Side-chain changes in a minibinder against a putative Cytophagales histidine kinase

The surface covered by the binder was a stretch of helices and neighbouring loops, with nonpolar, polar and charged side chains, on a putative histidine kinase acting on RcsB, from Cytophagales. The sequence shown may be a single domain of that protein. The binder, 63 residues long, lay against it with two helices.

Target sequence: MVKKILLADDSPVIQTLSKKIFQGQGYEIKGIKTGTKVLEEIEKNDYDVVILDIILPGADGMELAREIRGFKDKKKADIPIIAISGNYKNYSKSDFDEVGINEYLIKPLDYDALVNAVKKHTQ

Starting binder sequence: NLTPRERAEHLTRRAKQSLRTAKEAMPFIEASGDPGRLALIIYRVGLEFREAREAELAYRASQ

Backbone model:
């Protein structure tokens, strides 16, 4: 069965690159550019991993991760979350762990590392 | 909730990070064998820099 990725990031470049790379790896990938659609998208559709930009205008990515873990549907509440961040000075490693983030990567994004992280949580 | 200054700083940082990311991802782009993919990425990088410049001009106008 094809594994599905949800990508939340406001960058057109990150959206375009991620779609091309992960489609070439055999994944289905859905991109959203606003944090306000993340929870609705997860409720409506089944995803095997979420790639979540912590610094999204109009949304707190740490709070989104916490809210995902609060879903009553345990399959959705336990979805692997890979955080990507351009600046984590406002957050410690323990902050990420507390909200249930499984992996975190620092921008500028390394696609070898991202592909490896996705494979780790979808295989 | 971003001020004009904060928005300009965000978009500028985003554009610079996206350019570096695109440069680092070039082997993946070239391995695809699809020249349209390269052109699209170049266009998207340009878009991010144009958005950053527009935000900077808006910030300057707000002072």
């Amino acid at each position: 069965m094809v594994k599905k990725i949800l990508l939340a990031d406001d960058s057109p470049v990150i959206q375009t690159l991620s779609k091309k790379i992960f489609q070439g790896q055999g994944y289905e990938i859905k991109g959203i550019k606003t944090g306000t659609k993340v929870l609705e998208e997860i409720e409506k559709n089944d995803y095997d991993v979420v790639i979540l930009d912590i610094i999204l205008p109009g949304a707190d990515g740490m709070e989104l991760a916490r809210e995902i873990r609060g879903f009553k549907d345990k399959k959705k509440a336990d979805i692997p979350i890979i955080a990507i961040s351009g600046n984590y000075k406002n957050y410690s490693k323990s902050d990420f762990d507390e909200v249930g983030i499984n992996e975190y990567l620092i921008k500028p994004l390394d696609y070898d590392a991202l592909v490896n992280a996705v494979k780790k949580h979808t295989q | 909730n971003l001020t004009p200054r904060e928005r300009a700083e965000h978009l500028t940082r985003r554009a610079k990070q996206s350019l570096r990311t695109a440069k680092e991802a070039m082997p993946f782009i070239e391995a695809s064998g699809d020249p349209g993919r390269l052109a699209l990425i170049i266009y998207r990088v340009g878009l991010e820099f144009r958005e950053a410049r527009e935000a900077e001009l808006a910030y300057r106008a707000s002072q």

All structures and binding outcomes described here came from computation, and none was measured. Each design was made from the best design so far and compared with it.

1. E48D, in the binder's second helix, sent computed binding far down. Glu48 had hydrogen-bonded to the target's Ser11 and the backbone of its Val13, while resting against both and Pro12. With aspartate, the binder could not be placed reliably. The charge was unchanged, so the likely problem was reach, aspartate being one carbon shorter.

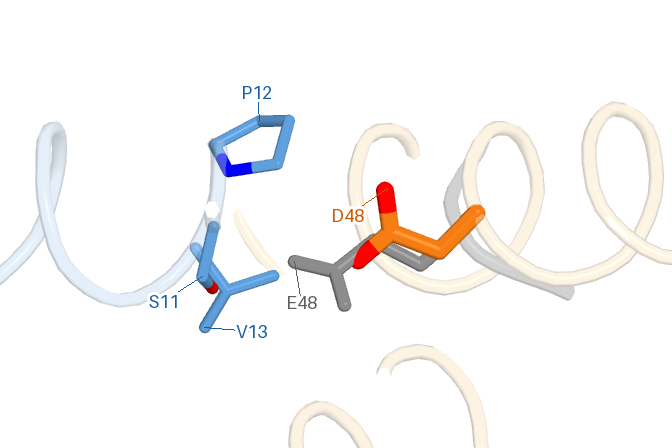
E48D beside target Ser11, Pro12 and Val13, with the old side chain in gray, the new one in orange and target residues in blue. Throughout, dashed lines are the polar contacts of just the one model drawn; the description keeps to bonds found in a majority of the models.

2. With R14Q, in the first helix, predicted affinity was much lower. Arg14 had formed a salt bridge with target Asp10, hydrogen-bonded to its backbone and lain against it and Ser11. The glutamine design gave no dependable model of the complex. Glutamine can donate hydrogen bonds, but probably lacked the charge and length that suited this acidic loop.

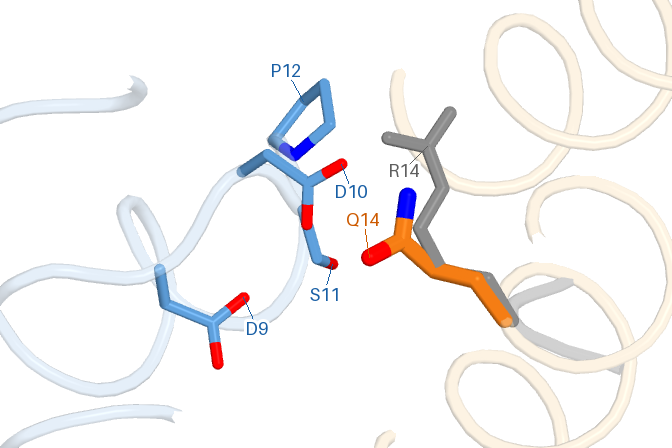
R14Q with target Asp9, Asp10, Ser11 and Pro12.

3. R44L, in the second helix, outperformed the starting design in silico by a wide margin. Arg44 had lain against target Pro12 and Val13, whereas leucine touched Pro12 and Thr16. A compact hydrophobic side chain plausibly suited this largely nonpolar patch better than a charge with no partner. This became the best design so far.

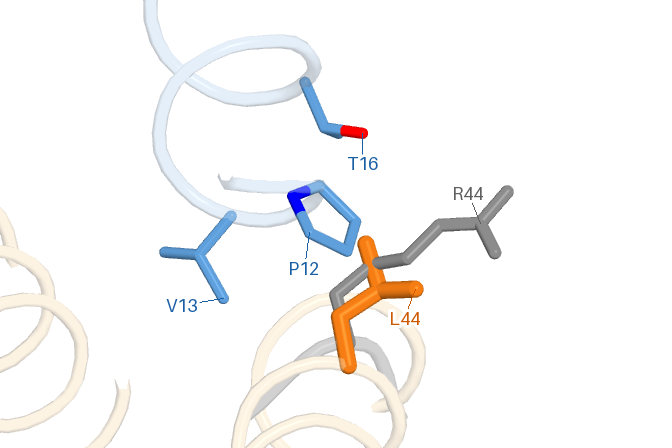
R44L with target Pro12, Val13 and Thr16.

4. R20I, in the first helix, left computed binding about the same. Both side chains rested on target Pro108, and binder Thr21 gained packing against target Leu109. The proline contact apparently did not require a positive charge. The change was not kept.

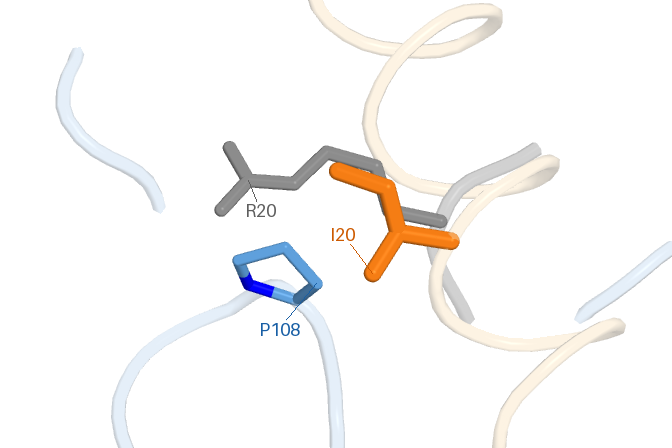
R20I next to target Pro108.

5. After Q17Y, in the first helix, predicted affinity was essentially unchanged. Gln17 had touched target Lys107. Tyrosine also reached target Gly86 and Pro108 and hydrogen-bonded to the Gly86 backbone, while binder Arg37 lost its packing against target Lys20. The wider contact brought no net benefit, and Gln17 stayed.

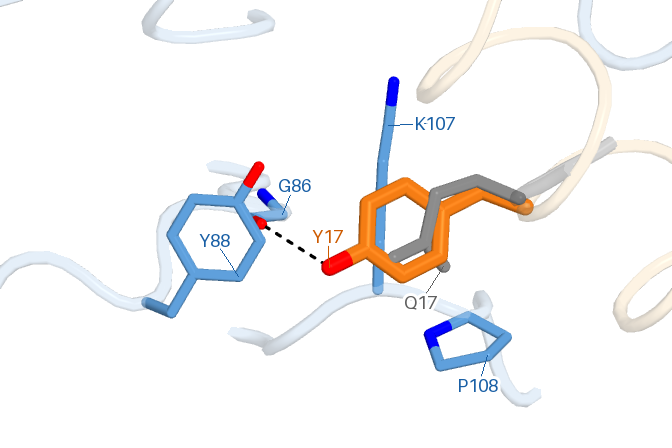
Q17Y among target Gly86, Tyr88, Lys107 and Pro108.

6. F28V, late in the first helix, performed on a par with the best design so far in silico. In that design Phe28 leaned on target Ile21, while valine found no consistent partner. The phenyl ring seemed to have been contributing little. The change was set aside.

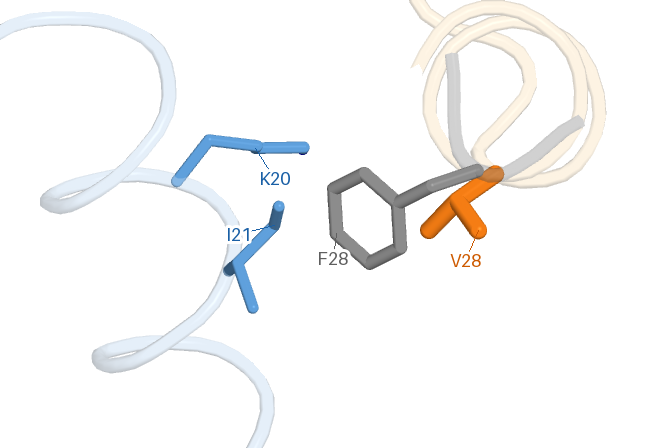
F28V near target Lys20 and Ile21.

7. The design with R14F and R20K, both in the first helix, was expected to be a much weaker binder. Arg14 had engaged target Asp10 and Ser11, and Arg20 target Pro108, but the new complex could not be modelled with confidence. Losing the salt bridge was the likelier cause, given design 2, although neither change was tested alone.

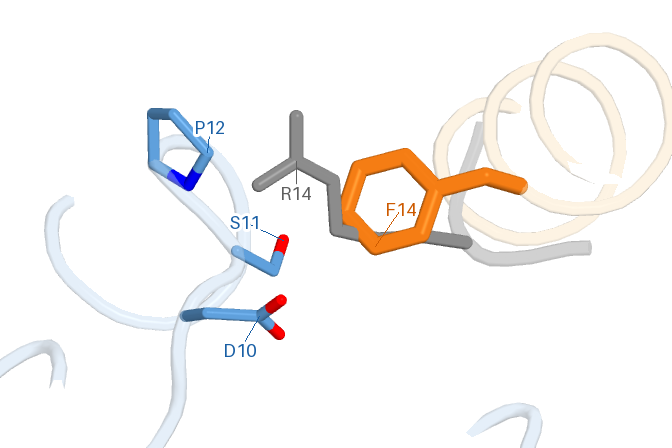
R14F with target Asp10, Ser11 and Pro12.

8. S18L, in the first helix, lowered predicted affinity sharply. Ser18 had hydrogen-bonded to target Ser11 and sat against target Val13, and with leucine no reliable bound arrangement emerged. Leucine has no hydroxyl and was probably too bulky for the space.

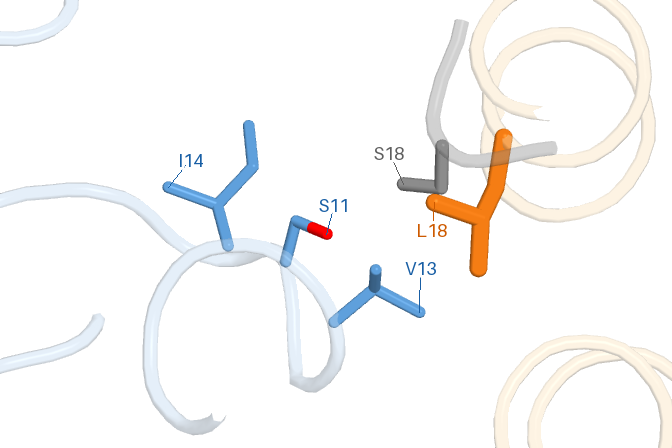
S18L beside target Ser11, Val13 and Ile14.

9. With V45F, in the second helix, computed binding went down steeply. Val45 had nestled against target Val13, which phenylalanine only grazed. The ring presumably could not fit where the small branched side chain had.

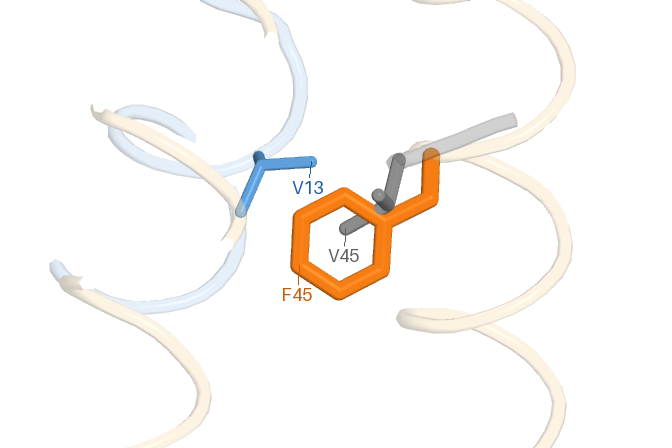
V45F next to target Val13.

10. F28W, in the first helix, raised predicted affinity. Where phenylalanine had touched only target Ile21, tryptophan spread across Ile21, Gln25, Tyr111, Asp112 and Val115 and hydrogen-bonded to Asp112. Its larger ring system and NH donor probably let it use a site that neither phenylalanine nor valine filled. This design, carrying R44L and F28W, became the best so far.

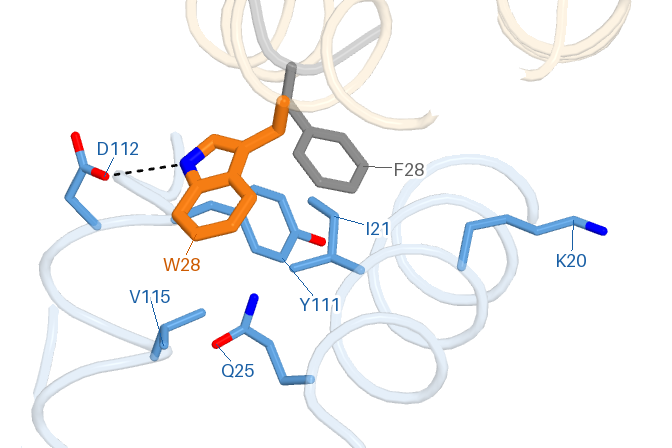
F28W among target Lys20, Ile21, Gln25, Tyr111, Asp112 and Val115.

11. Q17D, in the first helix, made no appreciable difference to computed binding. Aspartate lay against target Lys107 as glutamine had, without forming a salt bridge, and binder Thr21 picked up packing against target Leu109. An opposite charge nearby was apparently not enough to help, and the change was dropped.

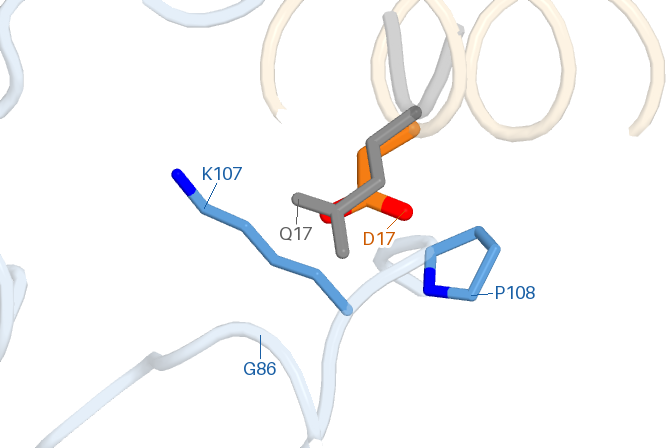
Q17D with target Gly86, Lys107 and Pro108.

12. R14M and L40F, one in each helix, together underperformed in silico. Methionine still lay against target Asp10 and Ser11 but lacked arginine's salt bridge and hydrogen bond. Phe40 touched target Thr16 as leucine had, and binder Leu44 gained contact with target Val13. The missing polar bonds offered an explanation consistent with the other Arg14 replacements, though L40F may have contributed.

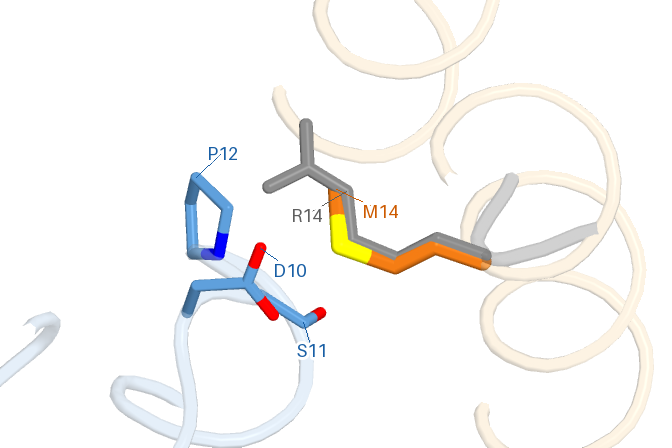
R14M beside target Asp10, Ser11 and Pro12.

13. Combining I41Y and V45W in the second helix gave far lower predicted affinity. Tyr41 retained isoleucine's contacts with target Thr16 and Leu17, but Trp45 hardly met target Val13. Binder His10, Arg37 and Leu40 also lost their packing against target Pro57, Lys20 and Thr16, respectively. Such scattered losses suggested that the added bulk had shifted the binder.

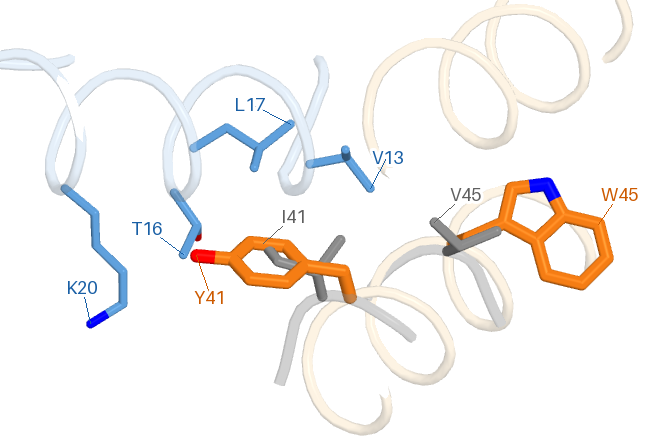
I41Y and V45W with target Val13, Thr16, Leu17 and Lys20.

14. T21W, in the first helix, was expected to make a far weaker binder. Threonine had hydrogen-bonded to the backbone of target Leu109 and touched Ile14 and Tyr111. Tryptophan contacted target Ile14, Leu17, Leu109 and Leu114 but gave up that bond. Binder Trp28 lost its hydrogen bond and packing with target Asp112, and binder His10 came away from target Pro57. The large ring probably made room for itself at the expense of these interactions.

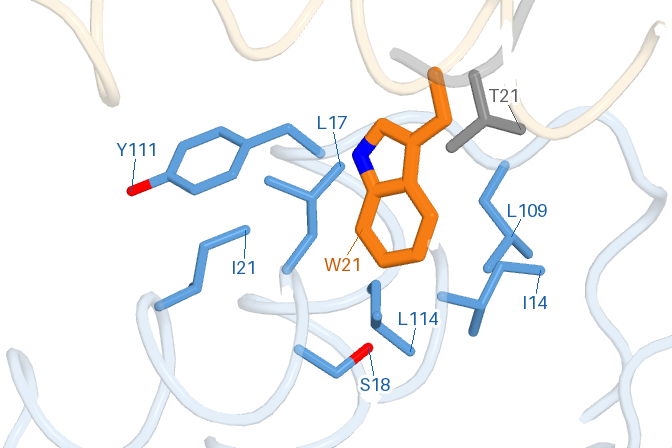
T21W among target Ile14, Leu17, Ser18, Ile21, Leu109, Tyr111 and Leu114.

15. With A22G in the first helix and R37E in the second, computed binding held roughly level. Binder position 22 only brushed target Leu17 with either residue. Arg37 had put a positive charge close to target Lys20, and glutamate turned this into a salt bridge. That bridge may have been worth little, or glycine's poor helix propensity may have offset it. Neither change was carried forward.

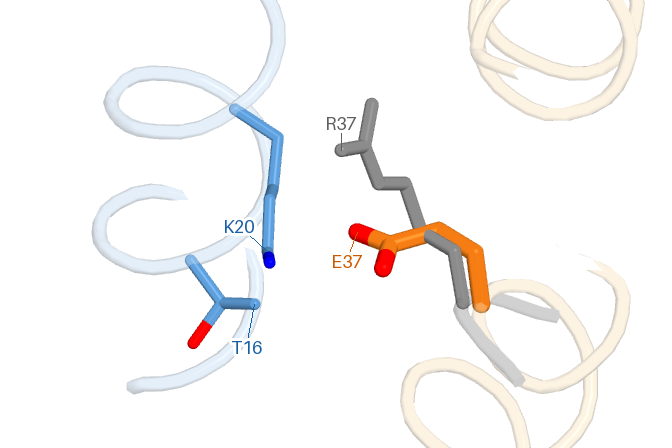
R37E near target Thr16 and Lys20.

16. I41Y alone left predicted affinity about where it was. Tyrosine, like isoleucine, lay on target Thr16 and Leu17. Binder Asp34 gained a salt bridge to target Lys20 as binder Arg37 moved away, and binder Leu40 lost touch with Thr16. The change was not kept, but its tolerance pointed to V45W as the main liability in design 13.

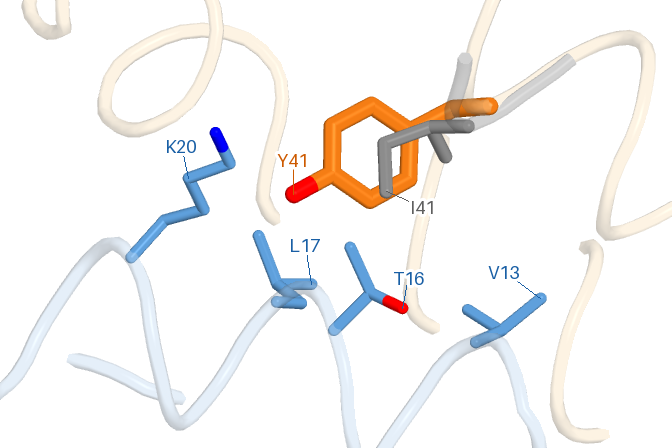
I41Y with target Val13, Thr16, Leu17 and Lys20.

17. E24L in the first helix and R37L in the second made computed binding go up. Glu24 had scarcely reached target Leu109, whereas Leu24 settled on target Pro108. Leu37 stayed against target Lys20 without the like charge. Binder Asp34 formed a salt bridge to that lysine, and binder Thr21 added packing against Leu109. Since relieving the repulsion had brought no net gain in designs 15 and 16, nonpolar packing may have mattered more, but the two changes could not be credited separately. Both were kept.

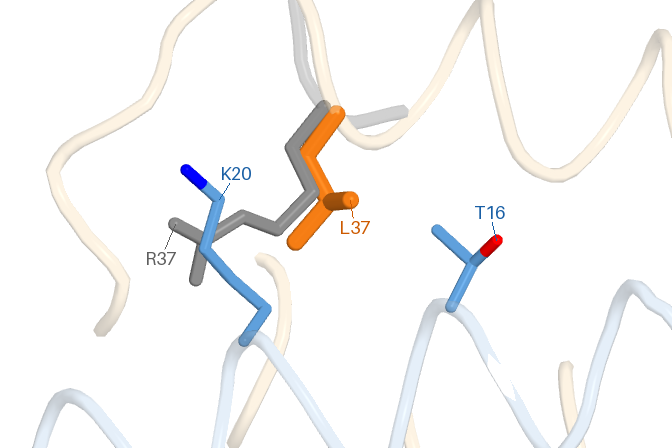
R37L beside target Thr16 and Lys20.

Design 17 was the best overall, carrying E24L, F28W, R37L and R44L. Its interface was modelled with confidence, and its predicted affinity was far higher than that of the starting design.

Final binder sequence: NLTPRERAEHLTRRAKQSLRTAKLAMPWIEASGDPGLLALIIYLVGLEFREAREAELAYRASQ

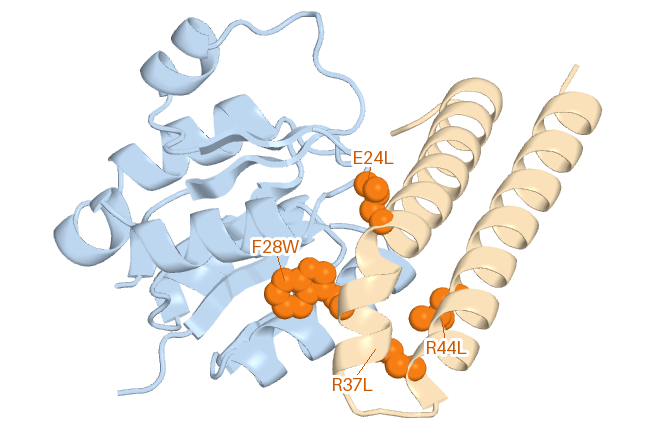
The whole final complex, with the target in pale blue, the binder in pale orange and the side chains that differ from the start as orange spheres.

Against this target, the predictions favored well-fitted polar contacts along the stretch from Asp10 to Val13. On the binder, that meant a long, positive Arg14 for target Asp10, a small hydroxyl-bearing Ser18 for target Ser11, and the full reach of Glu48 for Ser11 and the Val13 backbone. They also favored compact side chains at binder Thr21, which bonded to the backbone of target Leu109, and at binder Val45, against target Val13.

Around these positions, the predictions favored leucine at binder position 44, over target Pro12 and Thr16, and tryptophan at position 28, spanning target Ile21, Tyr111 and Asp112. Leucines at binder positions 24 and 37, facing target Pro108 and Lys20, were favored as a pair. Binder positions 17, 20 and 41 accepted the single changes tried without benefit. The changes to avoid, by these predictions, were replacing Arg14, shortening Glu48, and putting bulky side chains at binder positions 18, 21 or 45.